A binder at this site on a bacterial helix-turn-helix protein faces a mixed chemical surface. Basic and acidic side chains lie beside small nonpolar patches on helices and loops, so covering the nonpolar parts also means accommodating charges of both signs.

Target: MSQTGLGVALKTLRERRTLSLREIGQLSSVDHAYVHRLESGEKANPSPDLIEKLLRVLKPIERDAALVMWLVDHAEADSRLVEFVLNEPSITIDIFSAAAGVRHRGNARPDPATLIARIKRAFEDEDEDEDEDEDEDEDEDD

Starting antibody Fv: VH: QITLKESGPTLVKPTQTLTLTCTFSGFSLSTGYVDVSWIRQPPGKALEWLALIRREDKKENNPSLKSRLTVTKDTSKNQVVLTMTNMDPVDTATYYCARSGYTYAFDYWGQGTLVTVSS VL: DIQMTQSPSSLSTSVGDRVTITCRASQGISDNLAWYQQKPGKAPKLLIYEASRLQSGVASRFSGSGSGTDFTFTISSLQPEDVATYFCQQYKDPPTTFGQGTKLEIK

The two are predicted to dock like this:
């Protein structure tokens, strides 16, 4: 089955701690089969209590914890964007959530790096910077 | 800028109840992913962790102090309150509030408040 | 409760010297250890977490190492502003506990 953003996040954080599914299950007192189903996308909408138990074992930094909590409520988040952001600790939760909220028409979904770059630029322009260069808005496909 | 500040009485008589308030600025207890602890330091002695209230409102007390401690959180006021009953001169210490995330290290501390317990 | 034992209890040395402080846990704590600096009349300041990770904004002359039960904190070249008490904290199991501290002075 196709992996969710939450599934990608949980698996990535677990693997960074070099924990097997059995190990995280034992340490968190969460059924490891259920953790597997969350990671695979077979299950969604875990209870807040269950996620808290996992995070107490995973011990993520604040940004990654916020990302996981956000993904519990946004099951449709693009898993490729989540994977990209997890590997880029400088990307704030505000930039991530803004990027994840962008609607895409039809099949035209930009790659995560391009989307993040656009969102970062938009946040910088809110700080009264008007140096939006013409090259950026005219990166022509032709 | 994240800051924490302890407030409450600085002099308490034996047997009285101490109430201390920790007020957060620059950070929201309602949206943050942090735990808040109370920690004390008797003059010239090691730090002693007292109690913790988690982001999800689970409470943990140092077993050595058992039922003397109550911790509550008011997210609308951005405050955490410690209540400690039956104060004794051995409880004279500087009391700190501090926050930690899932890494459990205390990255921000209040300035501390000295509480003296004497007759 | 997990007991944390620091050594030495005090240390007097010269500017520019390498300083080493050790902390021993009464049982295995993996990397669940932090180091703090506390100056007189001030709150502790977090320097190191996860045994060896430098907290943001902390000078690079501070470092930590170790895992399990034996941990080392190092100042590579002592500066005048490093005069303080240093202590460790284990956060493997509640209650979290602290070492008794090492008072560092300059000769």
């Amino acid at each position: 089955m196709s992996q969710t953003g939450l599934g990608v996040a949980l698996k990535t954080l677990r693997e960074r701690r070099t924990l097997s599914l059995r190990e995280i299950g034992q340490l968190s007192s969460v059924d490891h089969a259920y953790v597997h189903r969350l990671e695979s996308g077979e299950k969604a909408n875990p209870s807040p209590d269950l996620i808290e138990k996992l995070l107490r074992v995973l011990k993520p930094i604040e940004r990654d914890a916020a990302l996981v909590m956000w993904l519990v409520d946004h099951a449709e988040a693009d898993s490729r964007l989540v994977e990209f952001v997890l590997n880029e600790p400088s990307i704030t939760i505000d930039i991530f959530s803004a990027a994840a909220g962008v609607r895409h028409r039809g099949n035209a979904r930009p790659d995560p790096a391009t989307l993040i770059a656009r969102i970062k630029r938009a946040f910088e322009d809110e700080d009264e910077d008007e140096d939006e260069d013409e090259d950026e808005d005219e990166d022509e496909d032709d | 800028q994240i800051t924490l500040k302890e407030s409450g009485p600085t002099l308490v008589k034996p047997t009285q109840t101490l109430t201390l308030t920790c007020t957060f600025s620059g950070f929201s207890l309602s949206t943050g992913y942090v735990d808040v602890s109370w920690i004390r330091q008797p003059p010239g002695k090691a730090l002693e962790w007292l109690a913790l209230i988690r982001r999800e409102d689970k409470k943990e007390n140092n077993p050595s102090l058992k039922s003397r401690l109550t911790v509550t959180k008011d997210t609308s006021k951005n405050q955490v309150v410690l209540t400690m009953t039956n104060m004794d001169p051995v409880d004279t210490a500087t009391y700190y509030c501090a926050r930690s995330g899932y890494t459990y290290a205390f990255d921000y501390w209040g300035q501390g408040t000295l509480v003296t317990v004497s007759s | 409760d997990i007991q944390m034992t620091q050594s030495p209890s005090s240390l007097s040395t010269s500017v520019g010297d390498r300083v080493t402080i050790t902390c021993r846990a009464s049982q295995g704590i993996s990397d669940n250890l932090a180091w703090y600096q506390q100056k007189p009349g001030k709150a502790p300041k977090l320097l190191i977490y996860e045994a060896s990770r430098l907290q943001s904004g902390v000078a690079s002359r501070f470092s930590g190492s170790g895992s399990g039960t034996d941990f080392t904190f190092t100042i590579s070249s002592l500066q005048p502003e490093d005069v303080a008490t240093y202590f460790c904290q284990q956060y493997k199991d509640p209650p979290t506990t602290f070492g008794q501290g090492t008072k560092l002075e300059i000769k």

Every structure and binding effect described here is computed rather than measured. Numbering runs sequentially along each chain. Each mutant is built on and compared with the reference, the best design so far.

## Mutant 1: CDR-H1 and CDR-H3

Heavy-chain Y33K/Y102Q is strongly disfavored by the calculation. In the reference, Y33 rests on target A66 and M69, while Y102 hydrogen-bonds to target E52 and lies against E52, L55, R56, K59, P60 and A65. The mutant cannot be placed reliably. Losing aromatic packing is a likely cause, though the two mutations cannot be separated here.

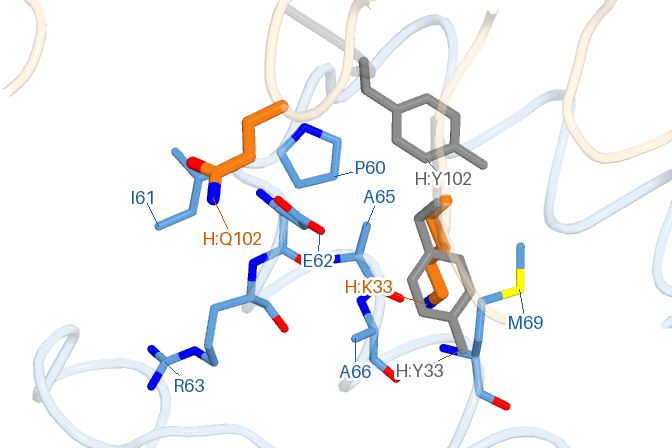
Heavy-chain Y33K/Y102Q overlaid on the reference pose near target P60, A65, A66 and M69, with old side chains gray, new ones orange and target residues blue. The close-ups each come from a single predicted structure, whose polar contacts are dashed; the text follows the consensus of the predictions, so the two can differ.

## Mutant 2: CDR-H2 and CDR-H3

Heavy-chain R54Y/Y102Q underperforms by a wide margin in silico. R54 sits against target R56, so a neutral ring could in principle relieve repulsion. But the Y102 ring is gone again and no dependable binding geometry emerges, which casts suspicion on Y102Q.

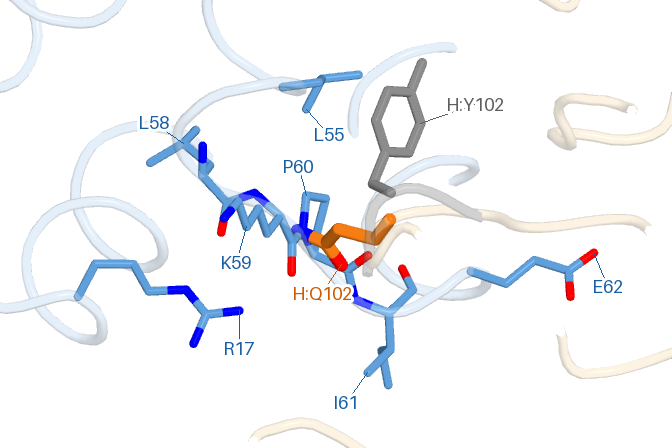
Heavy-chain Y102Q overlaid on the reference pose near target L55, K59 and P60.

## Mutant 3: CDR-H3

For heavy-chain Y102D alone, the predicted effect is strongly negative. The binder's placement is again uncertain, now from a single mutation. Short, charged aspartate probably cannot replace a ring that spans target L55, P60 and the hydrocarbon stems of R56 and K59.

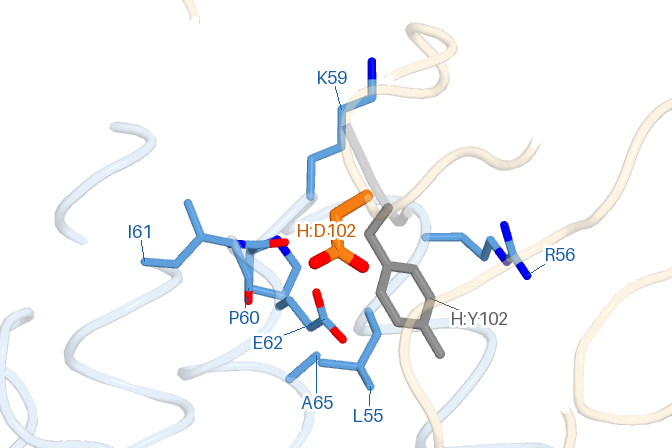
Heavy-chain Y102D overlaid on the reference pose among target L55, R56, K59 and P60.

## Mutant 4: CDR-H3

Heavy-chain Y104T is strongly favored by the calculation and becomes the reference. The tyrosine leans on target K59, whereas threonine makes no lasting target contact. Elsewhere, heavy-chain Y102 and T103 gain backbone hydrogen bonds to the backbone of target P60, and heavy-chain V34 meets target E62, although light-chain E50 loses its salt bridge to target R17. The smaller side chain may let the loop settle closer.

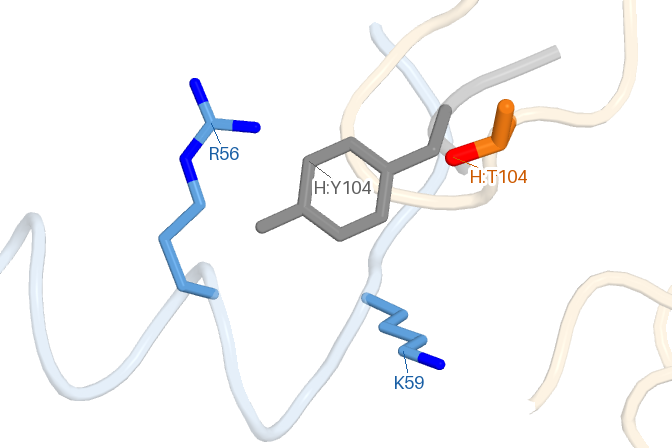
Heavy-chain Y104T beside target R56 and K59.

## Mutant 5: CDR-L2 and CDR-L3

Light-chain R53N/K92L underperforms in silico. R53 lies against target R16, and asparagine gives up that contact. K92 makes a backbone hydrogen bond to target K59, which leucine only grazes. The heavy-chain backbone bonds to target P60 also disappear, suggesting that light-chain mutations can disturb the fit of CDR-H3.

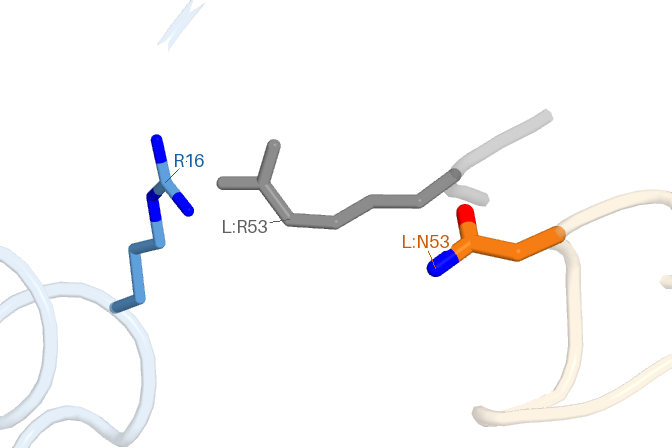
Light-chain R53N beside target R16.

## Mutant 6: CDR-H1 and CDR-H3

Heavy-chain Y33L/T103N outperforms the reference in silico, and both mutations are carried forward. Leucine keeps the contacts with target A66 and M69 and adds A65, a reasonable match to this nonpolar patch. Position 103 trades its contacts with target P60 and I61 for packing against K59. Neither mutation can be credited alone.

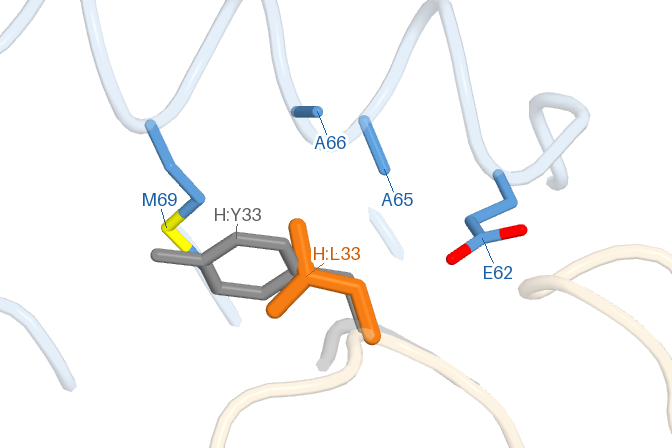
Heavy-chain Y33L near target E62, A65, A66 and M69.

## Mutant 7: CDR-H3

The calculation strongly disfavors heavy-chain R99N. A salt bridge to target E62 becomes a hydrogen bond, and heavy-chain L33 loses touch with target A65. Arginine's charge may suit this acidic spot, and its length may help support the neighboring loops.

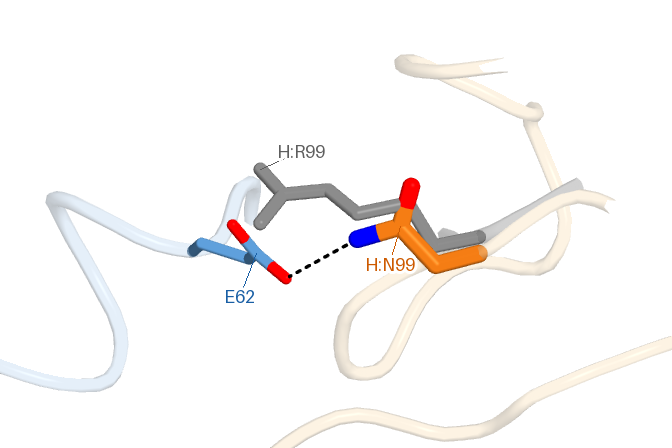
Heavy-chain R99N beside target E62.

## Mutant 8: CDR-H3 and CDR-L3

Combining heavy-chain Y102N with light-chain Y91R has a large negative predicted effect. In the reference, Y91 makes a backbone hydrogen bond to target K59, and Y102 retains its broad footprint. The mutant yields no trustworthy complex. Removing the Y102 ring may be enough to explain this, so the effect of Y91R remains unknown.

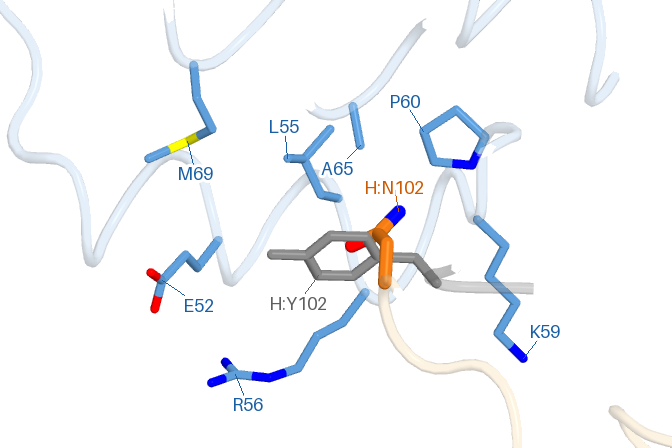
Heavy-chain Y102N among target E52, L55, R56, K59 and P60.

## Mutant 9: CDR-L2

Light-chain R53Q is disfavored by the calculation. Like asparagine earlier, glutamine fails to keep the contact with target R16. Arginines can stack despite their shared charge, and here that packing seems to be worth more than relief from repulsion.

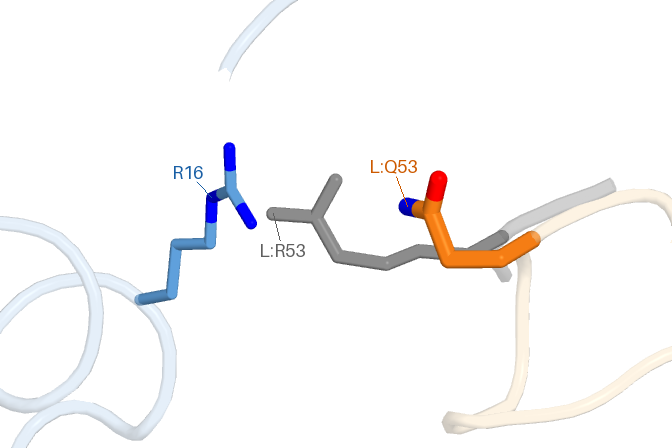
Light-chain R53Q beside target R16.

## Mutant 10: CDR-L1

The predicted effect of light-chain D31N/N32D is roughly neutral, and the reference stays. Position 31 gives up its salt bridge to target R17, while position 32 goes from a hydrogen bond with R17 to salt bridges with target R17 and K59. Moving the charge by one residue appears to balance gain and loss.

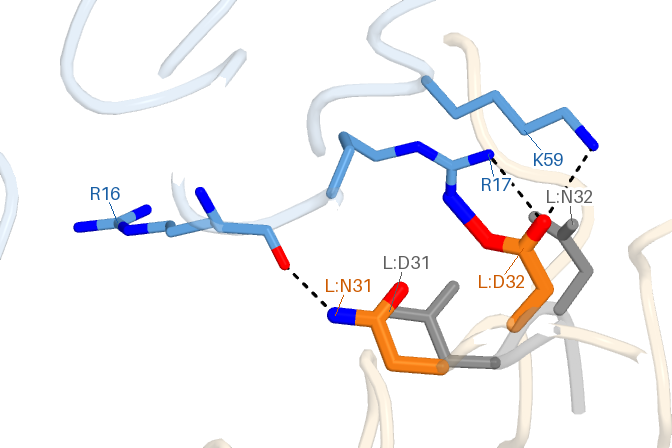
Light-chain D31N/N32D near target R16, R17 and K59.

## Mutant 11: CDR-H1

Heavy-chain V34I/D35R greatly underperforms in silico. Position 34 loses contact with target E62, and position 35 switches its salt bridge from target R56 to E52. The binder shifts and forms other ion pairs, including heavy-chain R54 with target D49, but these apparently do not make up for the original fit.

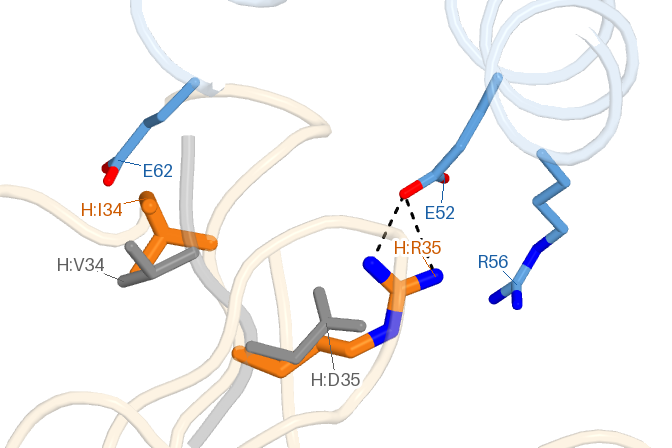
Heavy-chain V34I/D35R near target E52, R56 and E62, with the old binder overlaid on the new pose.

## Mutant 12: CDR-H1 and CDR-L3

Heavy-chain L33Y with light-chain Y91A has a positive predicted effect, making this the reference. The restored tyrosine covers target A65, A66 and M69, as leucine does. Position 91 loses its backbone hydrogen bond and only brushes target K59. The salt bridge from heavy-chain R99 to target E62 also goes, so that bond may not be all that R99 offers. These contacts do not explain the gain.

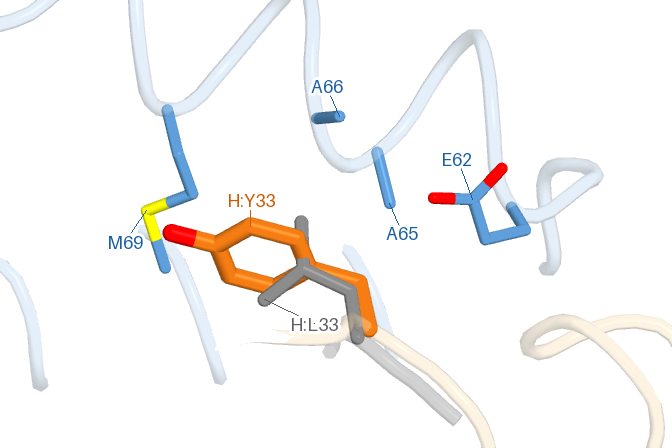
Heavy-chain L33Y near target E62, A65, A66 and M69.

## Mutant 13: CDR-H1

Heavy-chain Y33R/D35G is heavily disfavored by the calculation. It puts a charge at the position facing the target's nonpolar A65, A66 and M69, and removes the acidic partner of target R56. With no reliable placement for the mutant, either change could be responsible.

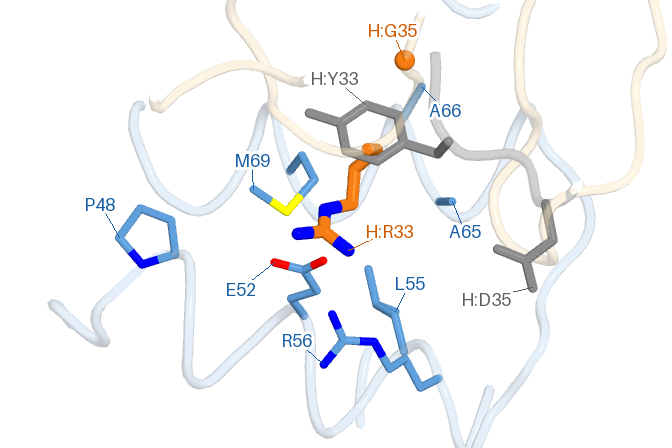
Heavy-chain Y33R/D35G near target R56, A65, A66 and M69.

## Mutant 14: CDR-H1 and CDR-L1

For heavy-chain V34L with light-chain D31G, the predicted effect is sharply negative. Leucine still touches target E62, but glycine cannot keep the salt bridge to target R17. Heavy-chain F27 also loses target E62, and heavy-chain D35 loses its bridge to target R56. Both lost charge pairing and crowding in CDR-H1 may contribute.

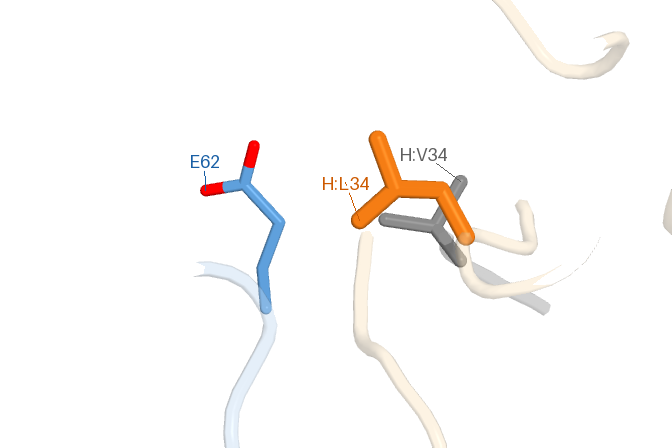
Heavy-chain V34L beside target E62.

## Mutant 15: CDR-H1

Heavy-chain V34I on its own underperforms severely in silico. Isoleucine keeps the contact with target E62, and heavy-chain R99 regains its salt bridge there. However, heavy-chain F27, Y33 and E56 lose contacts with target E62, M69 and R56, respectively. A single extra carbon seems enough to unsettle the neighbors, consistent with the other mutants that enlarge this residue.

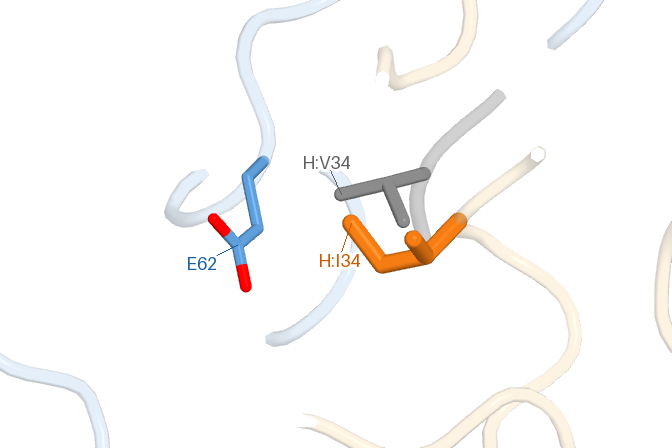
Heavy-chain V34I beside target E62.

## What the predictions favor

The best design is mutant 12, which carries heavy-chain T103N/Y104T and light-chain Y91A and far outperforms the start in silico.

Final sequence: VH: QITLKESGPTLVKPTQTLTLTCTFSGFSLSTGYVDVSWIRQPPGKALEWLALIRREDKKENNPSLKSRLTVTKDTSKNQVVLTMTNMDPVDTATYYCARSGYNTAFDYWGQGTLVTVSS VL: DIQMTQSPSSLSTSVGDRVTITCRASQGISDNLAWYQQKPGKAPKLLIYEASRLQSGVASRFSGSGSGTDFTFTISSLQPEDVATYFCQQAKDPPTTFGQGTKLEIK

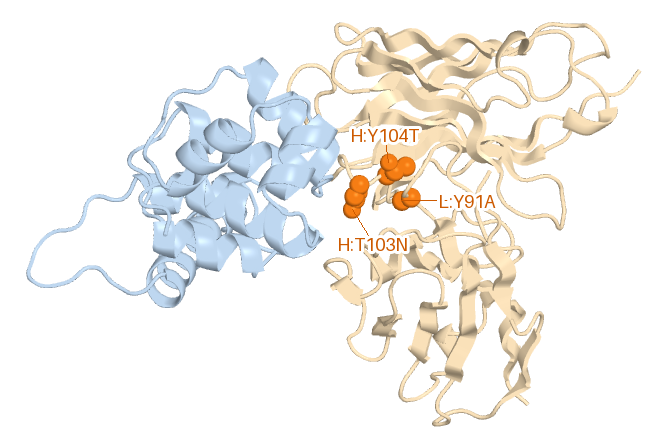
The final complex, with the target pale blue, the binder pale orange and side chains that differ from the start shown as orange spheres.

The predictions favor an interface built around heavy-chain Y102, with its ring against target L55, R56, K59 and P60 and a hydrogen bond to E52. A smaller residue at heavy-chain 104, here threonine, is preferred to tyrosine, probably because it lets the CDR-H3 backbone pair with target P60. Heavy-chain 33 suits a hydrophobic side chain, tyrosine or leucine, over target A65, A66 and M69.

Around this core, the favored designs keep heavy-chain D35 opposite target R56, an aspartate at light-chain 31 or 32 opposite target R17, and arginines at heavy-chain 99 and light-chain 53. The calculation argues against replacing heavy-chain Y102 with a smaller polar residue, enlarging heavy-chain V34, or removing light-chain R53 merely because it faces another positive charge.